Scientist: What sort of surface does this 70-residue minibinder cover on its target, a STAS domain-containing protein from Desulfovibrionaceae?

The target is MELTRLEQGGKPIYAVAGKCTVEHAATLRQSLLKAVSEQNVLTLDVSGVEEADITFLQLLLATALTLEQNGGSLRRHGTISPAALAAARVSGFARTPKLANFFSDED

The starting binder is SDLEDLTEEQIDELVEKLKRKYGSRFKSSEEADEFLRILVKAIARVAKAKGVSFSEAYKKYSDPIPLKLN

Folding the sequences together gives this model.
């Protein structure tokens, strides 16, 4: 699992890749904390997520809540990997108000 | 096989149990309620989908990981 800051058109995009599971949760959490400290509107690319479980969805929810408390928001860039989408749908996280737009078919 | 469904009472009880254990990880009691209710329901849904008991899934996933820690 890794989180990488990229620049596209002068706009930072944070790409999450690899196995976003309970075994890697501490590392992903730490990376997301840093990203939130750098951006008020955080744009994530989750197309490279190879595995996901409730832990990934927990951290996305936590990120969205933290950003919104600071007057910002969580946005998605690009497509959702099949693994991330499946985990979000099975768990019901895709239907939560805080994450519904993030997991919608619309960018 | 038969999968366990949680009642609203069971969900409320689990949320309160998790709040007592992990509440300091959250900014407020309201945030903890919202987060933990979503988490408990997600655990139940995943357990049902995977054909495992709620208890097995709860052991694995009930340790909440908010971005704010003490």

Colleague: A largely helical one, with hydrophobic I54, L61 and F93 among polar residues such as R29 and Q58. The binder covers it with helices 2 and 3 and its C-terminal loop. All structures and binding effects here are computed, not measured.

Scientist: Does binder substitution F35→Y improve predicted binding over the starting sequence?

Colleague: No, it declines. In helix 2, F35 rests against target Q58, L61 and A62. Tyrosine adds a hydrogen bond to Q58 but loses A62, suggesting that a polar group suits this spot less well.

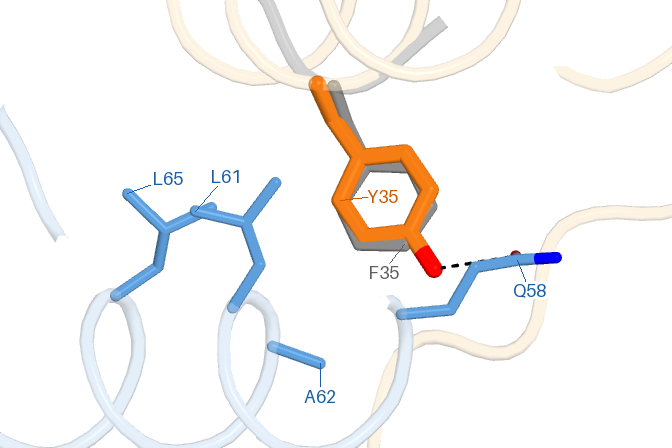
F35→Y, with the old side chain gray, the new one orange, and target Q58, L61, A62 and L65 blue. Each close-up shows one of several predicted models, with close polar atoms joined by dashes; the text follows the consensus of the predictions, so the two can differ.

Scientist: Would A42→W be preferred over the parent sequence, our best so far?

Colleague: No, the parent is predicted to bind far better. Its A42, in helix 2, sits against target S91 and F93. The mutant cannot be placed reliably, probably because tryptophan needs too much room.

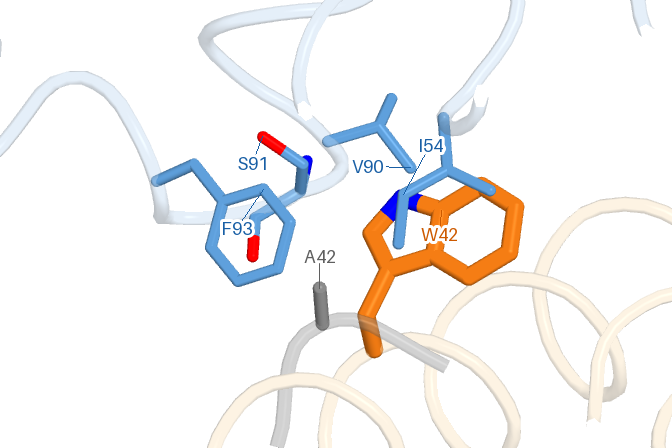
A42→W beside target I54, V90, S91 and F93.

Scientist: Does I43→E weaken or strengthen the modelled association?

Colleague: It weakens it. Glutamate keeps this helix 2 position's contact with target I54 and adds a hydrogen bond to Q58. Despite some new packing elsewhere, the binder's loop loses backbone hydrogen bonds to target Q58 and R29. A charge beside hydrophobic I54 may also be costly.

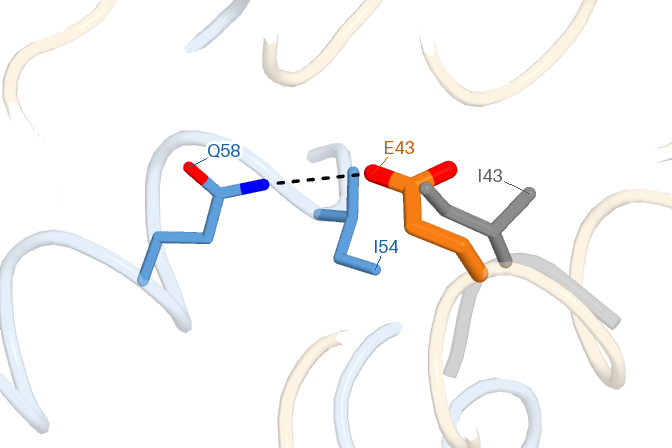
I43→E with target I54 and Q58.

Scientist: What affinity change is expected for E34→V?

Colleague: An increase, so V34 enters the parent sequence. In helix 2, glutamate only grazes target L65 and K98, and valine just L65, while binder A42 gains contact with target I54. A nonpolar neighbor may suit L65, though such faint contacts explain little.

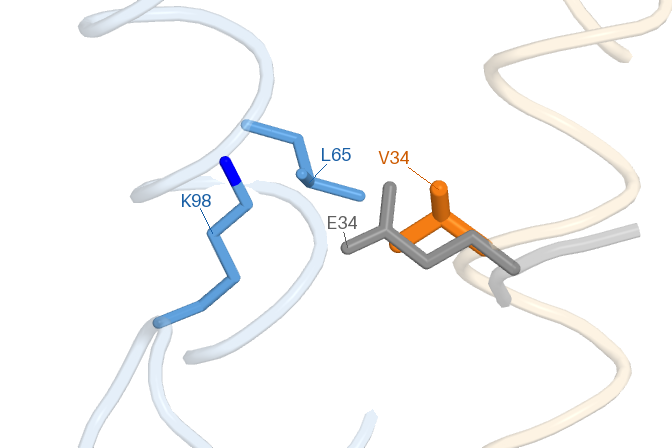
E34→V near target L65 and K98.

Scientist: In what direction, if any, would Y61→I move predicted binding?

Colleague: Sharply downward. Y61 in helix 3 lies against target I54, and the mutant has no dependable placement. A branched aliphatic side chain apparently cannot replace the broad ring.

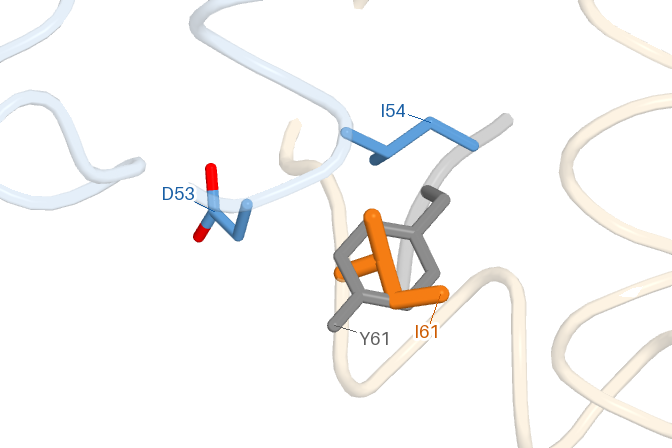
Y61→I laid onto the parent's pose, with target D53 and I54.

Scientist: If we introduce A42→V, should we expect improvement?

Colleague: No, expect a large decline. Both side chains touch target I54, S91 and F93, so the contacts alone don't explain it. Taken with tryptophan, it suggests there is room for little more than a methyl group.

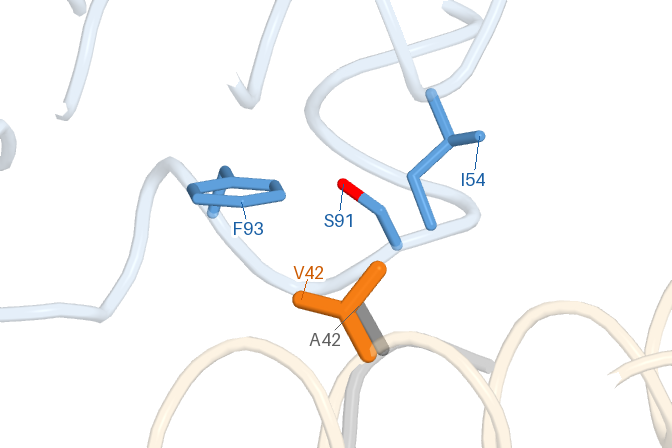
A42→V against target I54, S91 and F93.

Scientist: Compared with the parent sequence, does I38→P improve modelled binding?

Colleague: No, it is on a par, and isoleucine stays. This helix 2 position keeps target F93 and T96 but loses L61. Proline usually strains a helix, yet no net penalty appears here.

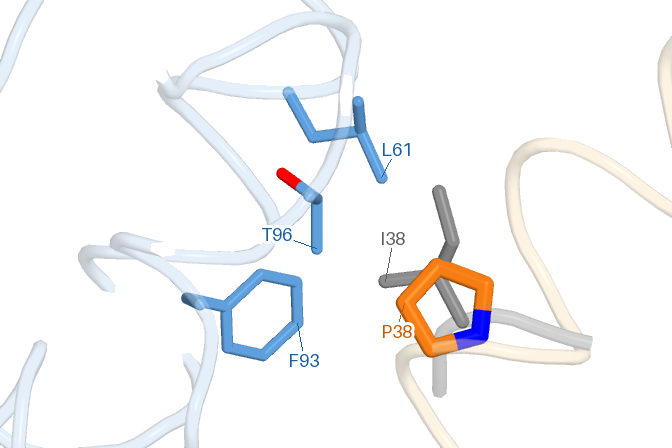
I38→P with target L61, F93 and T96.

Scientist: Would the R45→L mutant be preferred for engaging the target?

Colleague: No, the parent is expected to bind better. R45 in helix 2 meets target S91 and G92, close to the like-charged R95. Leucine removes that possible repulsion but retains only S91, so arginine's reach may outweigh its electrostatic cost.

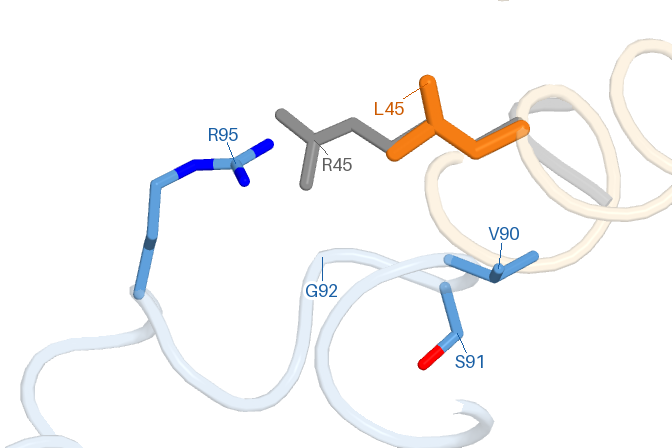
R45→L near target V90, S91, G92 and R95.

Scientist: Does I65→N strengthen or weaken the predicted association?

Colleague: It weakens it greatly. Loop residue I65 contacts target R29 and L59, with its backbone bonded to Q58. Asparagine adds a hydrogen bond to Q58 but gives up R29, and binder L67 loses its backbone bond to R29 too. The polar gain seems poor compensation for hydrophobic packing.

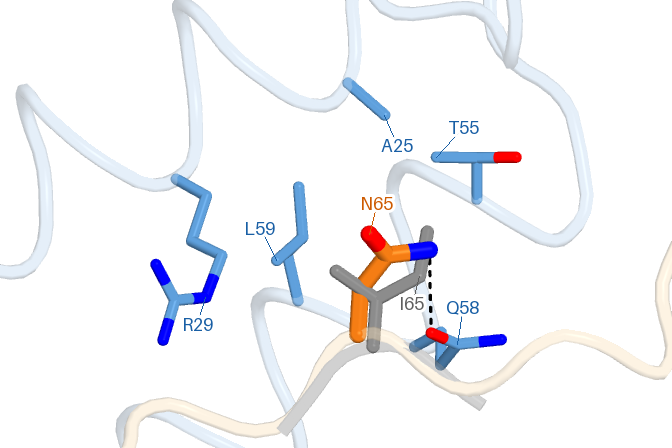
I65→N among target R29, T55, Q58 and L59.

Scientist: What is the expected affinity change for D63→E?

Colleague: A decrease. This loop position goes from skimming target Q58 to forming a backbone hydrogen bond with it. Elsewhere, binder Y61 gains a bond to target D53, while binder L67 loses its bond to target R29. These mixed changes offer no clear explanation.

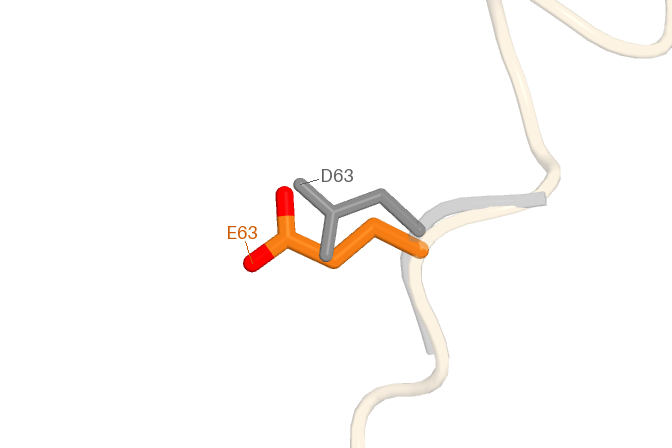
D63→E, with no target residue close enough to draw.

Scientist: Which way would L67→R move modelled binding?

Colleague: Steeply downward. In the loop, L67 nestles among target R29, L32, L33, V36, A62, T63 and T66. The mutant finds no reliable binding arrangement, plausibly because this largely hydrophobic patch accommodates a charge poorly.

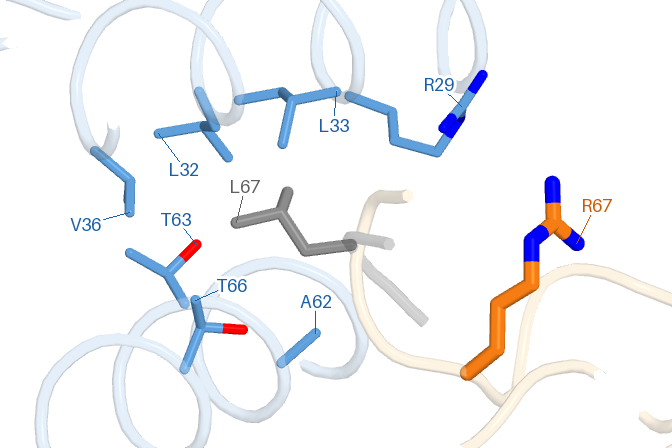
L67→R laid onto the parent's pose, with target R29, L32, L33, V36 and A62.

Scientist: Should we expect Y61→S to improve the binder?

Colleague: No, expect a steep decline. Tyrosine leans on target I54, whereas serine leaves the binder's placement uncertain. With both isoleucine and serine falling short, the aromatic ring looks more important than hydrophobicity or a hydroxyl alone.

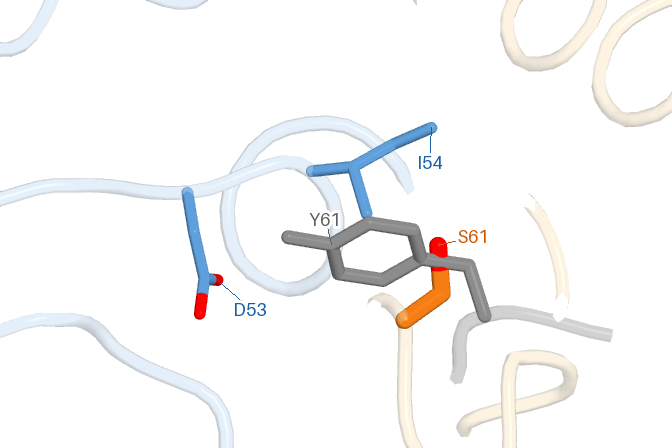
Y61→S beside target D53 and I54.

Scientist: Does F35→W give better predicted binding than the parent sequence?

Colleague: No, it drops. Tryptophan retains target L61, A62 and L65, and trades packing against Q58 for a hydrogen bond. Binder I38 and A42 lose target L61 and I54 respectively, so the larger ring may disturb the fit of helix 2.

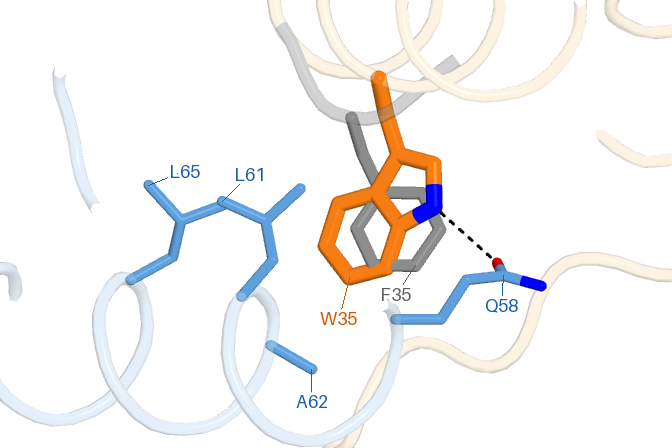
F35→W with target Q58, L61, A62 and L65.

Scientist: Would L67→Y be preferred over the parent?

Colleague: No, the parent's modelled binding is much better. Tyrosine touches target A62 and L65, losing most of leucine's contacts and the backbone bond to R29. The larger, polar-tipped side chain seems not to fit where leucine sits.

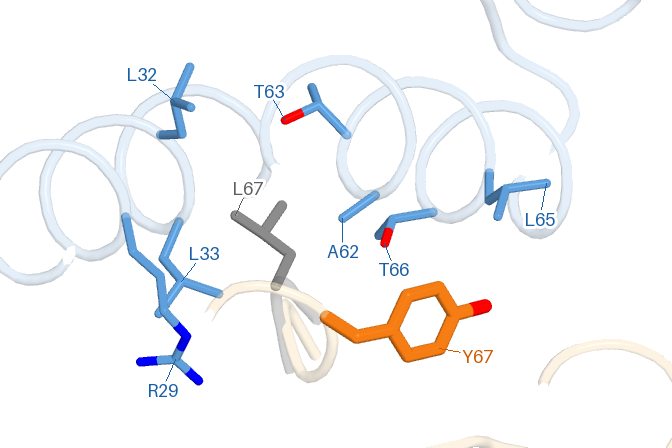
L67→Y near target R29, L32, L33, A62 and L65.

Scientist: Does E31→A weaken or strengthen the computed association?

Colleague: It weakens it. E31 in helix 2 hydrogen-bonds to target Q69 in the starting design, though it only brushes it in the parent. Alanine makes no lasting contact. Losing that marginal polar interaction may matter, but the evidence is thin.

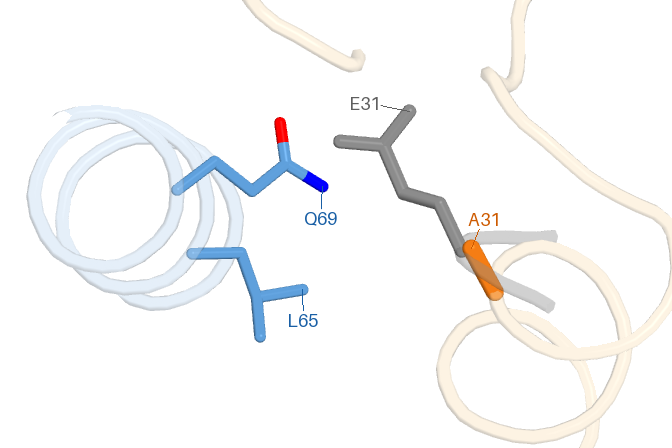
E31→A near target L65 and Q69.

Scientist: What affinity change should we expect from P66→I?

Colleague: A large decrease. The loop proline hardly meets target R29 and A62, whereas isoleucine engages A25, T55 and Q58, and the binder shifts. Its K60 gains a salt bridge to target E23, but its F35, I38 and A42 all lose contacts. Proline may matter for shaping the loop.

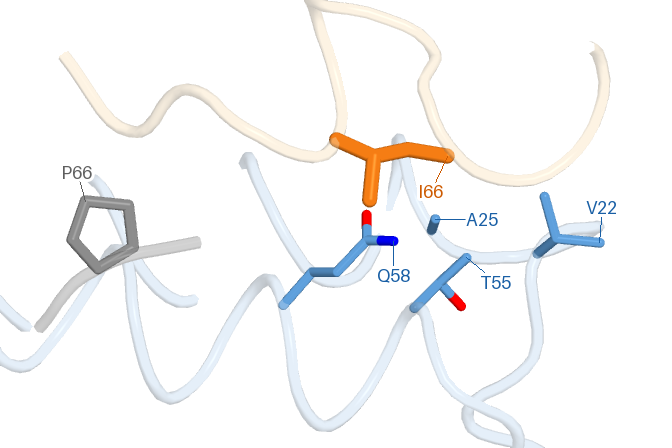
P66→I with target V22, A25, T55 and Q58, the old binder laid onto the new pose.

Scientist: In what direction would L67→P move predicted binding?

Colleague: Sharply upward, and P67 joins V34 in the parent sequence. Proline gives up leucine's extensive contacts and only grazes target A62 and L65, but the binder repositions. Helix 2 sheds some contacts, while its F35 and L39 gain target F93, and its I38 gains target G92. Binder L69 now occupies much of the vacated patch. Proline's restricted backbone probably favors this arrangement.

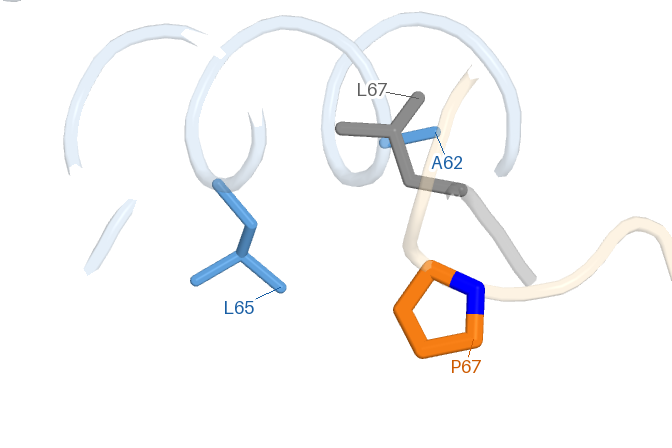
L67→P with target A62 and L65, the old binder laid onto the new pose.

Scientist: If we introduce P67→F, should we expect improvement?

Colleague: No, expect a large decline. Unlike proline, phenylalanine reaches into the patch around target L32, L33 and T63. The pose shifts again, and helix 2 loses its new contacts with target F93 and G92. The overall arrangement appears to matter more than this side chain's own packing.

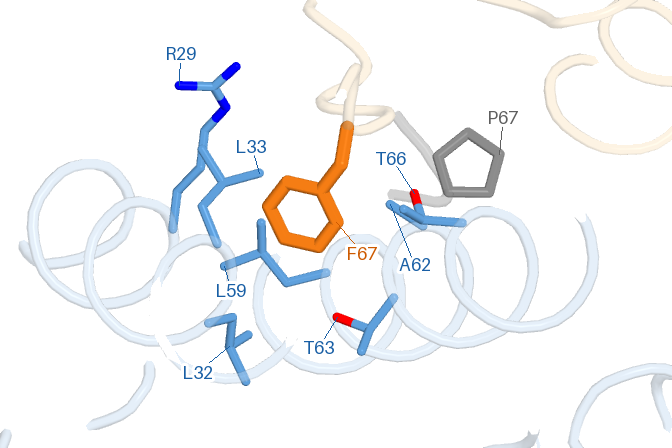
P67→F with target R29, L32, L33, A62 and T63, the old binder laid onto the new pose.

Scientist: Does I65→Q improve modelled binding over the parent sequence?

Colleague: No, it falls a long way. Glutamine keeps target Q58 and L59, including the backbone bond to Q58, but loses T55, while binder L39 loses target F93. As with asparagine, an amide seems a poor replacement for isoleucine's nonpolar surface.

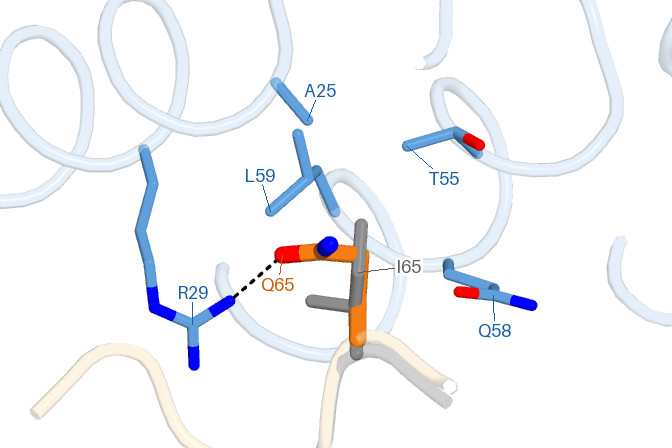
I65→Q among target R29, T55, Q58 and L59.

Scientist: Which design comes out best overall?

Colleague: The one carrying E34→V and L67→P. It is predicted to bind far better than the start, with a confidently modelled interface.

Its sequence is SDLEDLTEEQIDELVEKLKRKYGSRFKSSEEADVFLRILVKAIARVAKAKGVSFSEAYKKYSDPIPPKLN

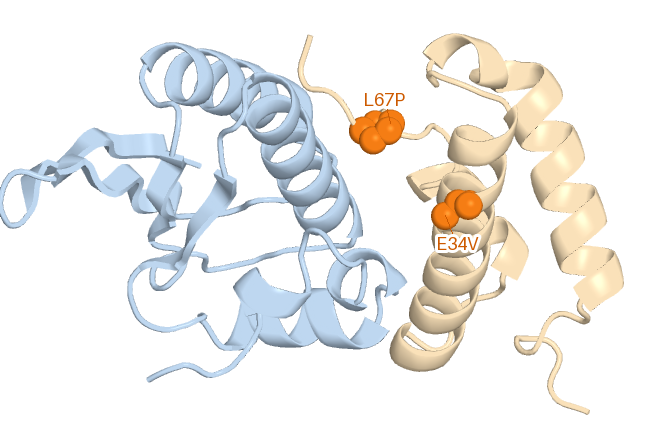
The final complex, with the target pale blue, the binder pale orange, and the side chains from E34→V and L67→P as orange spheres.

Scientist: So what does this target want from a binder?

Colleague: The predictions favor a nonpolar face on helix 2, with F35 against target Q58, L61 and F93, I38 and L39 against target F93, and a tiny A42 beside target I54. Position 38 tolerates proline. Around that face, they prefer valine to glutamate at 34, and keeping E31, I43 and R45.

In helix 3, they favor aromatic Y61, which covers target V22, I54 and T55 and hydrogen-bonds to D53. Binder K60 forms a salt bridge with target E23, though no substitution tests it. In the loop, they favor hydrophobic I65 against target T55, Q58 and L59, followed by prolines at 66 and 67, with binder L69 filling the patch around target L32, L33 and V36.

They disfavor extra bulk at binder position 42, larger or more polar rings at 35, amides at 65, removing the ring at 61, and arginine or the aromatics tried at 67. An added hydrogen bond to target Q58 repeatedly accompanies weaker predicted binding, so it looks a poor trade for nonpolar fit.